Engineer: The target is the protein-export chaperone SecB from Pseudomonadota, possibly a single domain of it. The binder is a nanobody of 116 residues, with both chains numbered sequentially from their first residue shown.
Target sequence: HFMTNGNGAPVEQAAPQLNVLAQYTKDLSFENPNAPASLGQQQQQPAINIQINVGANNLSENEYEVILSIEGKAETGGKVMFSFDLAYAGVFRIVNVPKENLHPLVMIECPRLLFPFAREIVATSVRD
Starting nanobody: QVQLVESGGGLVRTGGSLRLSCAASGSDLSMLLFKWYRQAPGLQREWIATILNRDHINYASSVEGRFTGSRENEETVYLYLNNLEPEDTAVYYCEVLNLPRSEYYWGQGTQVTVSS

A model of the two together, with the target as the first chain:
Amino acid sequence: HFMTNGNGAPVEQAAPQLNVLAQYTKDLSFENPNAPASLGQQQQQPAINIQINVGANNLSENEYEVILSIEGKAETGGKVMFSFDLAYAGVFRIVNVPKENLHPLVMIECPRLLFPFAREIVATSVRD
Amino acid sequence: QVQLVESGGGLVRTGGSLRLSCAASGSDLSMLLFKWYRQAPGLQREWIATILNRDHINYASSVEGRFTGSRENEETVYLYLNNLEPEDTAVYYCEVLNLPRSEYYWGQGTQVTVSS
């Protein structure tokens, strides 16, 4: 993003930057209290409920920990067939972003970047 | 649990240099964020530097250019104190944040005394 000052020389404005510095799991639990083998005559598809929440912490100047929390349950007839909790986080460095754009970047874009990794962790935990 | 040991403090003349170290031990030592603080007698604890990894280190303006942080590995960081002045006399503390567990740990501190 450049402007000229009338003699052809560029006037450089600092560009926005978003860098992922670290990623890690903060919490992962999977509960499968019962897989009843005797449900064959009255099988009902489990009702699956997923909740996604985003949190963020300012760790130092320009560094944010963004936490993507995914909670889910599968229920049949009021019984929990399985449940999971995942808190997946990343540390992001964000510079040269106008204040009005900072909130959407931290609360929407950063979690979007984390989501494919979090989804794979959940998928692996359910299969195994 | 993480345990921290700072070392490297001592008595040094004005203009001198010291290397402080902070070593973490215990379990689950990946993804540690280190910070250095100092506290002079009668003053509030002052943030000096944050060391996230080898390539991302931030400094307080009061020490930038004179102090240099580094990270040897996941468990050990250093703070190089150069061109020391009597005003740098303080107890220097290491703080660690275990990022996955959201747990904070402090060391016992190491004394730096700069004589005229």
């Amino acid at each position: 993003h450049f402007m000229t000052n009338g003699n052809g020389a560029p006037v450089e404005q600092a560009a926005p930057q978003l860098n992922v510095l670290a990623q890690y799991t903060k919490d992962l639990s999977f509960e499968n209290p019962n897989a009843p083998a005797s449900l064959g005559q009255q099988q009902q598809q489990p009702a699956i409920n997923i909740q996604i929440n985003v949190g963020a912490n300012n760790l130092s100047e320009n560094e944010y920990e963004v936490i993507l929390s995914i909670e889910g349950k599968a229920e049949t007839g009021g019984k929990v067939m399985f449940s999971f909790d995942l808190a997946y986080a990343g540390v992001f460095r964000i510079v040269n972003v106008p204040k009005e754009n900072l909130h959407p970047l931290v609360m929407i874009e950063c979690p979007r970047l984390l989501f494919p990794f979090a989804r794979e962790i959940v998928a692996t935990s359910v299969r195994d | 649990q993480v345990q921290l040991v700072e070392s490297g403090g001592g008595l040094v003349r004005t203009g001198g240099s010291l290397r402080l170290s902070c070593a973490a031990s215990g379990s689950d030592l990946s993804m540690l964020l280190f910070k250095w603080y100092r506290q002079a007698p009668g003053l509030q604890r002052e943030w000096i530097a944050t060391i996230l990894n080898r390539d991302h280190i931030n400094y307080a303006s009061s020490v930038e250019g004179r102090f240099t942080g580094s990270r040897e590995n996941e468990e050990t960081v250093y703070l190089y104190l150069n061109n020391l002045e009597p005003e740098d006399t303080a107890v220097y503390y290491c703080e660690v944040l275990n990022l996955p567990r959201s747990e904070y740990y402090w060391g016992q501190g190491t004394q730096v005394t700069v004589s005229s």
How does this design sit on SecB?

Analyst: Everything said here about structure or binding is computed, not measured. In the model, all three of the nanobody's binding loops touch a surface built mostly from SecB's strands. That surface mixes greasy residues, such as Leu21, Tyr24 and Leu59, with charged ones, such as Lys26 and Glu63. From CDR1, the binder's Met31 packs on Tyr24 and Leu33 on Leu59, while Lys35 hydrogen-bonds to the backbone of Leu59. From CDR2, Leu52 and His56 pack on Leu21, and Asn58 hydrogen-bonds to Glu63. From CDR3, Leu99 packs on Tyr24 and Leu59 and its backbone hydrogen-bonds to Lys26. Pro100 also packs on Tyr24, and Ser102 hydrogen-bonds to Lys26.

Engineer: Taking that design as the reference, what does Leu33Ile do in CDR1?

Analyst: Leu33 rests against the target's Leu59. Reduced binding is predicted for this mutant, by a large margin. The model no longer settles on a placement, so there are no new contacts to trust. Both side chains are greasy and equal in size, and the contacts don't explain so big a drop. The reference keeps Leu33.

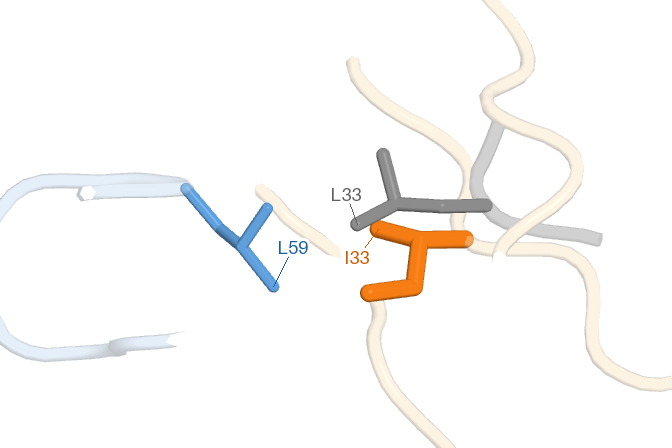
Leu33Ile in close-up beside SecB's Leu59, with the old side chain gray, the new one orange and the target blue. The close-ups each come from a single predicted structure, whose polar contacts are dashed; the description keeps to bonds found in a majority of the models.

Engineer: In CDR3, is the Pro100Ile mutant a stronger binder than the reference?

Analyst: Pro100 packs on the target's Tyr24. The prediction is no, much weaker, and the mutant's position on SecB becomes uncertain. Isoleucine is just as greasy, so perhaps proline's stiffness matters to the loop. Pro100 stays.

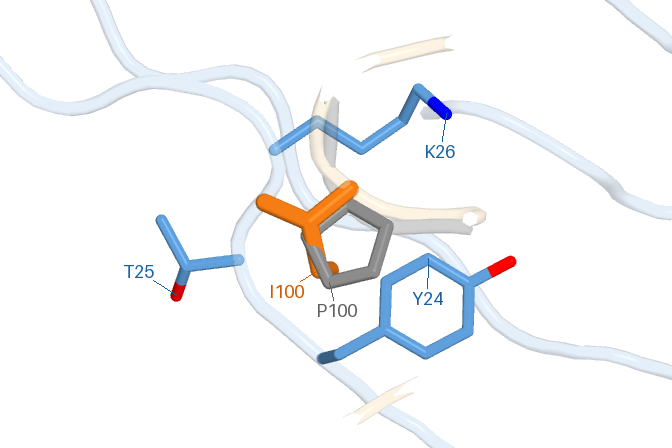
Pro100Ile, laid onto the earlier design's pose, near SecB's Tyr24, Thr25 and Lys26.

Engineer: How would you describe the impact of Asn53Pro, in CDR2?

Analyst: Asn53 makes only marginal contact with the target's Leu21. The predicted impact is positive, most likely, and the gain is plain. Pro53 packs on Ala22. Nearby, the binder's Thr50 gains a hydrogen bond to Ser60, Leu52 packs on Glu63 and Arg54 packs on Leu21. A likely reason is that a nonpolar side chain suits this greasy spot better than a polar one. Pro53 is carried forward.

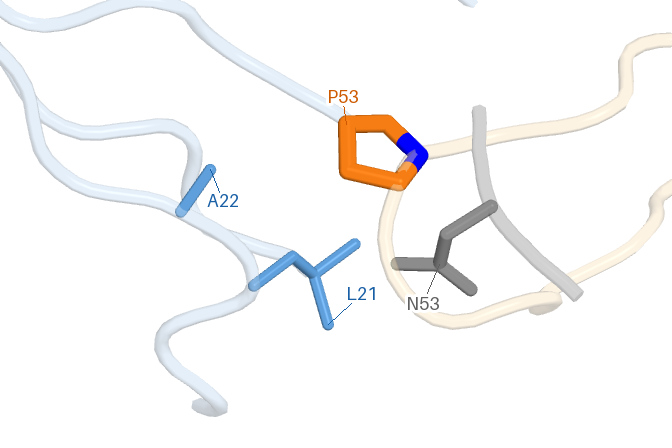
Asn53Pro in close-up, with SecB's Leu21 and Ala22.

Engineer: With Pro53 in the reference, what about Leu33Ile and His56Tyr together?

Analyst: Leu33 packs on the target's Leu59, and His56 on its Leu21. Improved binding is the prediction, again by a plain margin. Ile33 keeps the Leu59 contact, while Tyr56 packs on both Leu21 and Arg93. Pro53 now reaches Leu21 too, though Thr50 loses its bond to Ser60. Tyrosine's larger ring probably helps it cover both residues, but the pair arrives together, so neither substitution can claim the gain. Nor is it clear why Ile33 is accepted now and not before. Both are carried forward.

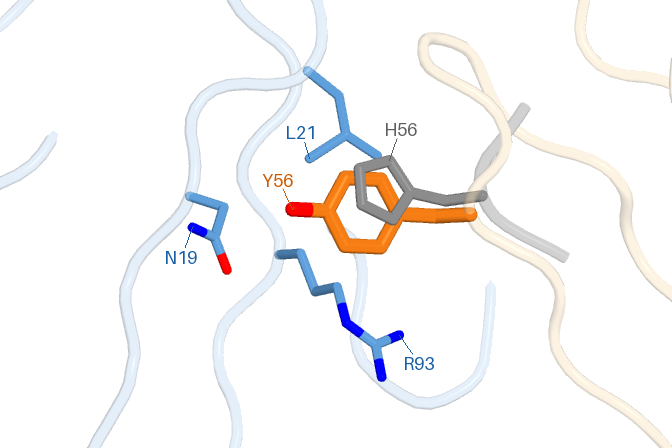
His56Tyr in close-up, with SecB's Asn19, Leu21 and Arg93.

Engineer: Back in CDR3, does Pro100Phe show enhanced affinity over this new reference?

Analyst: Pro100 still packs on the target's Tyr24. No, the predicted affinity is greatly diminished, and no dependable placement emerges. Phenylalanine could in principle stack on a tyrosine, but its bulk may not fit here. The reference is unchanged.

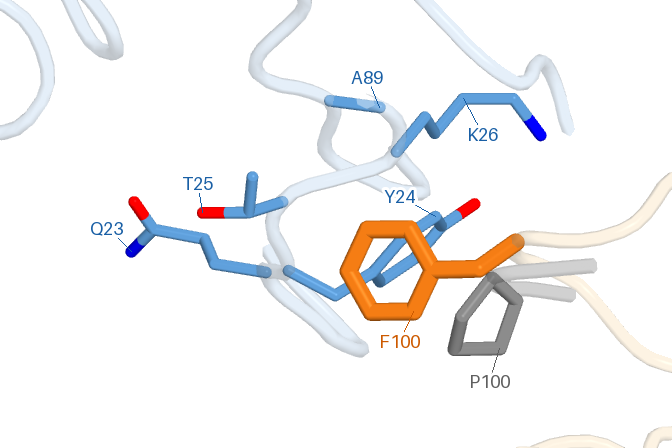
Pro100Phe, laid onto the earlier design's pose, near SecB's Gln23, Tyr24, Thr25, Lys26 and Ala89.

Engineer: Is the neighbouring Leu99Ile expected to keep, gain or lose binding?

Analyst: Leu99 packs on the target's Tyr24, Leu59 and Val91, and its backbone hydrogen-bonds to Lys26. The mutant is predicted likely to lose binding, and heavily. Its interface can't be read with confidence. Size and greasiness barely change, so the contacts leave the loss unexplained. Leu99 stays.

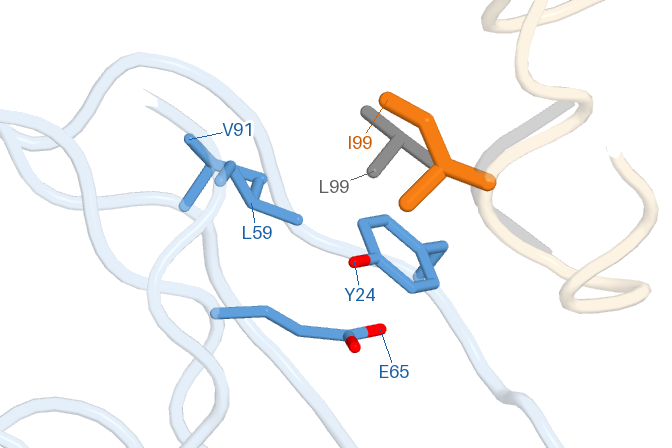
Leu99Ile in close-up, with SecB's Tyr24, Leu59, Glu65 and Val91.

Engineer: What is the binding consequence of Asn58Gly, in CDR2?

Analyst: Asn58 hydrogen-bonds to three target residues: Ser60, Glu63 and Arg93. Reduced binding is predicted, with a large drop and no reliable pose. Glycine has no side chain to make those bonds, which probably accounts for much of the loss. Asn58 remains.

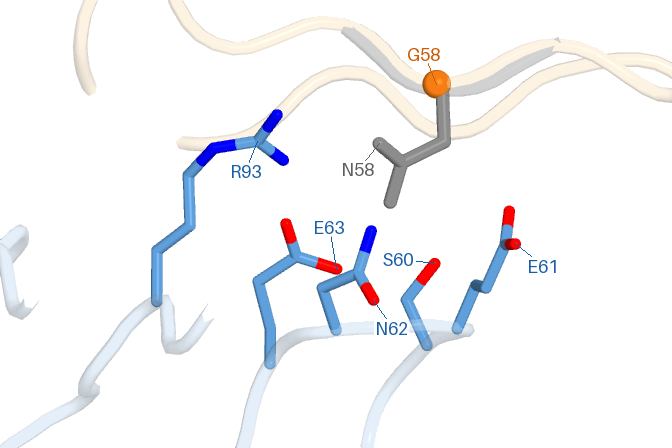
Asn58Gly, laid onto the earlier design's pose, near SecB's Ser60, Glu61, Asn62, Glu63 and Arg93.

Engineer: Is Tyr56Asn, also in CDR2, a stronger binder than the reference?

Analyst: Tyr56 packs on the target's Leu21 and Arg93. No, it is predicted to be far weaker. Asn56 still touches Leu21 and even hydrogen-bonds to Arg93. The likely cost is the aromatic ring, whose broad greasy surface a small polar side chain can't replace. Tyr56 stays.

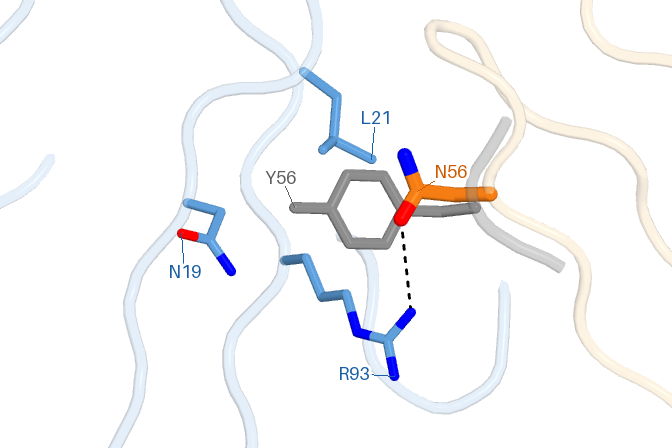
Tyr56Asn in close-up, with SecB's Asn19, Leu21 and Arg93.

Engineer: How would you describe the impact of Ile33Ala in CDR1?

Analyst: Ile33 packs on the target's Leu59. The predicted impact is negative, most likely, a plain loss rather than a collapse. Ala33 makes no lasting contact with SecB. The binder's Pro53 also lets go of Leu21, and Leu99 of Val91. Alanine is probably too short to fill the space against Leu59. Ile33 stays.

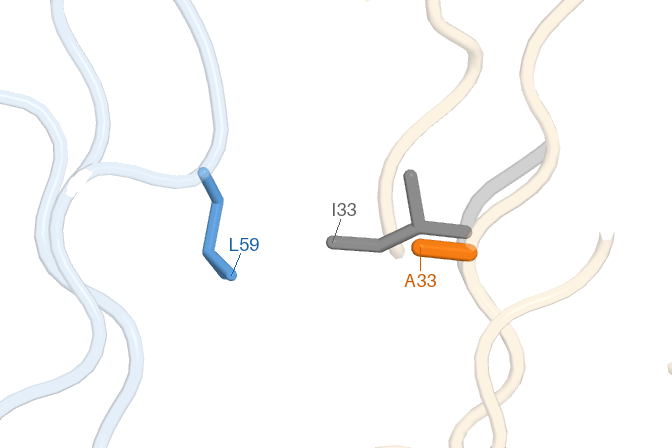
Ile33Ala in close-up, with SecB's Leu59.

Engineer: How does Leu99Pro fare in CDR3?

Analyst: Leu99 packs on the target's Tyr24, Leu59 and Val91, with its backbone bonded to Lys26. Improved binding is predicted, by a plain margin. Pro99 keeps the backbone hydrogen bond and the Leu59 contact but gives up Tyr24 and Val91. Elsewhere, the binder's Lys35 packs on Ser60, and Trp47, a framework residue, packs on and hydrogen-bonds to Glu61. Pro53 loses Ala22, and Asn58 loses Ser60. Proline's stiffness may steady the loop, though that is only an inference. Pro99 is carried forward.

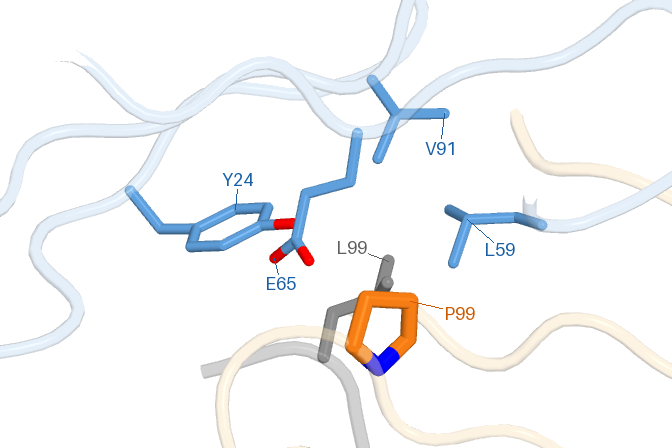
Leu99Pro in close-up, with SecB's Tyr24, Leu59, Glu65 and Val91.

Engineer: With Pro99 in the reference, does Asp55Glu in CDR2 show enhanced affinity?

Analyst: Asp55 has no lasting contact with the target. No, the predicted affinity is much diminished. Glu55 touches nothing either, but three neighbours lose contacts: Ile33 with Leu59, Pro53 with Leu21, and Asn58 with Glu61. The charge is the same, so the longer side chain may disturb the loop indirectly. Asp55 stays.

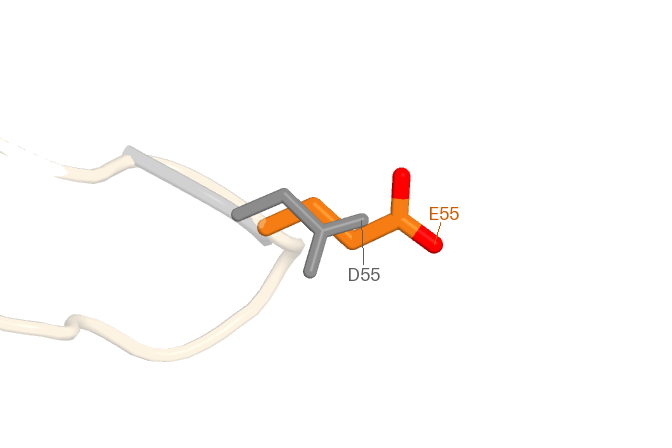
Asp55Glu in close-up, with no target residue near enough to be drawn.

Engineer: Is Pro100Tyr expected to keep, gain or lose binding?

Analyst: Pro100 packs on the target's Tyr24. The mutant is predicted likely to lose binding, by a wide margin, and its docking is unresolved. As with phenylalanine, a large ring may be too bulky here. Pro100 stays.

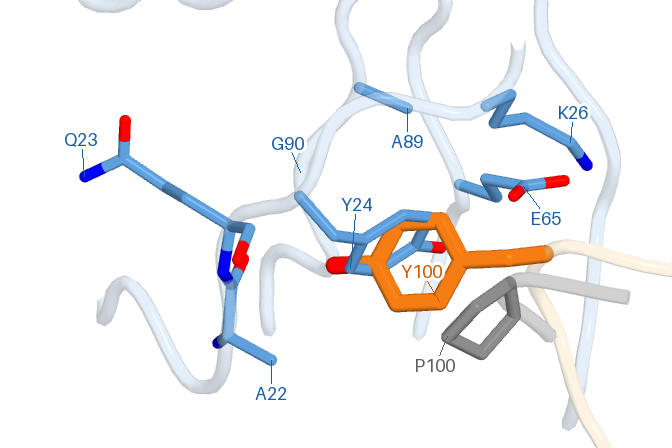
Pro100Tyr, laid onto the earlier design's pose, near SecB's Ala22, Gln23, Tyr24, Lys26, Glu65, Ala89 and Gly90.

Engineer: What follows from Lys35Tyr in CDR1 combined with Pro100Asp in CDR3?

Analyst: Lys35 hydrogen-bonds to the backbone of the target's Leu59 and packs on Ser60, while Pro100 packs on Tyr24. Much reduced binding is predicted, without a trustworthy pose. Aspartate puts a charge where a greasy contact was, and tyrosine removes lysine's positive charge. Either could hurt, and the pair doesn't show which does. Both substitutions are dropped.

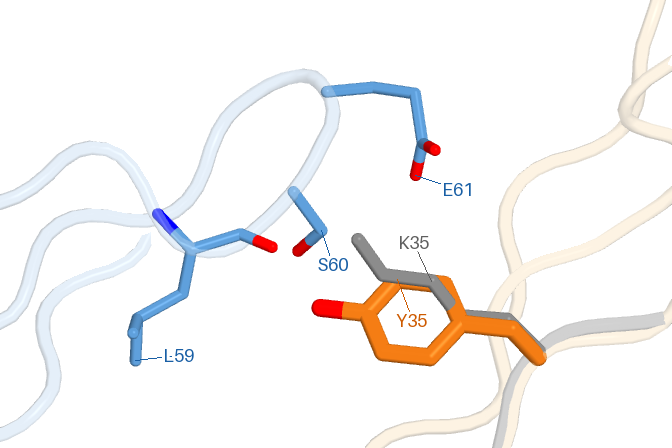
Lys35Tyr, laid onto the earlier design's pose, near SecB's Leu59, Ser60 and Glu61.

Engineer: Is Met31Asn, in CDR1, a stronger binder than the reference?

Analyst: Met31 packs on the target's Ala22 and Tyr24. No, it is predicted to be far weaker, and the model finds no firm placement. Asparagine is shorter and polar, so it probably makes a poor substitute for methionine's greasy contact. Met31 stays.

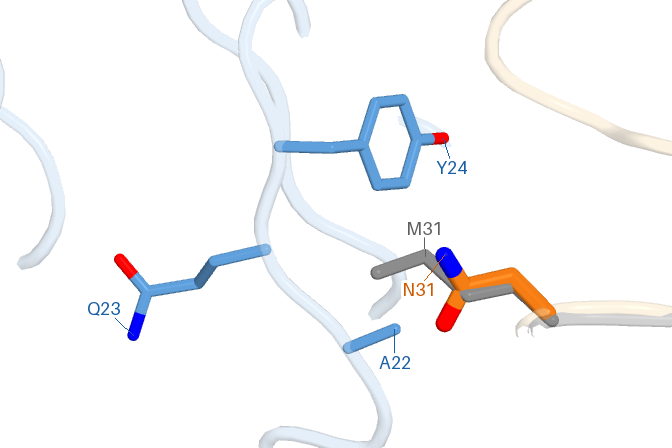
Met31Asn, laid onto the earlier design's pose, near SecB's Ala22, Gln23 and Tyr24.

Engineer: And the impact of Pro100Ala with Ser102Asn, both in CDR3?

Analyst: Pro100 packs on the target's Tyr24, and Ser102 hydrogen-bonds to Lys26. The predicted impact is negative, most likely, and large, with the binding position left unclear. Alanine offers less surface to Tyr24, and asparagine is bulkier than serine, but the two effects can't be separated. Neither is kept.

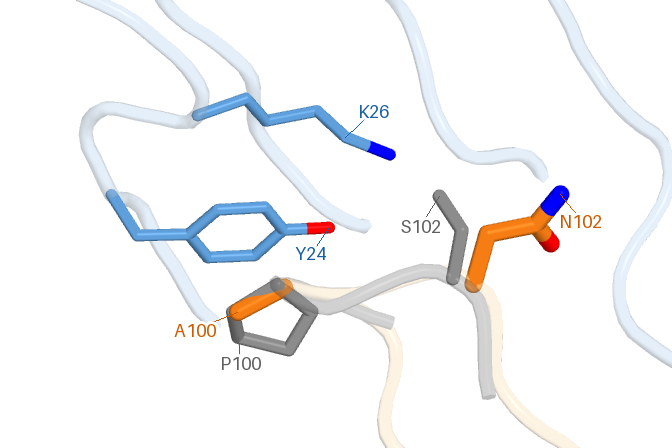
Pro100Ala and Ser102Asn, laid onto the earlier design's pose, near SecB's Tyr24 and Lys26.

Engineer: Which design is the overall best, then?

Analyst: It is the reference carrying Leu33Ile, Asn53Pro, His56Tyr and Leu99Pro, predicted to bind far better than the starting design.
Final nanobody: QVQLVESGGGLVRTGGSLRLSCAASGSDLSMLIFKWYRQAPGLQREWIATILPRDYINYASSVEGRFTGSRENEETVYLYLNNLEPEDTAVYYCEVLNPPRSEYYWGQGTQVTVSS

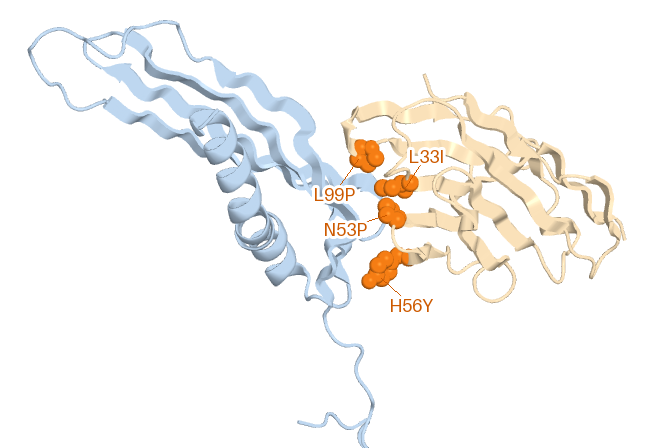
The whole final complex, with SecB pale blue, the nanobody pale orange and the side chains that differ from the start shown as orange spheres.

Engineer: What does this surface of SecB want from a binder?

Analyst: The predictions favor greasy side chains over the target's greasy patch: methionine at 31 against Ala22 and Tyr24, and isoleucine at 33 against Leu59. Alanine at 33 looks too small, and isoleucine there is favored only alongside the later changes. In CDR2, they favor proline at 53 and an aromatic residue at 56, where tyrosine spans Leu21 and Arg93 and asparagine does poorly.

Polar contacts matter around that patch. Asparagine at 58 reaches Glu61 and Glu63, and glycine there is strongly disfavored. Lysine at 35 and serine at 102 are worth keeping for their bonds to Leu59's backbone and to Lys26, although each was changed only alongside Pro100, so their own weight is unknown.

In CDR3, proline is favored at both 99 and 100. At 99, isoleucine fares badly. At 100, isoleucine, phenylalanine and tyrosine each fail alone, and aspartate and alanine fail in company. Avoid, too, lengthening Asp55: a residue that touches nothing on the target can still matter to the loop that does.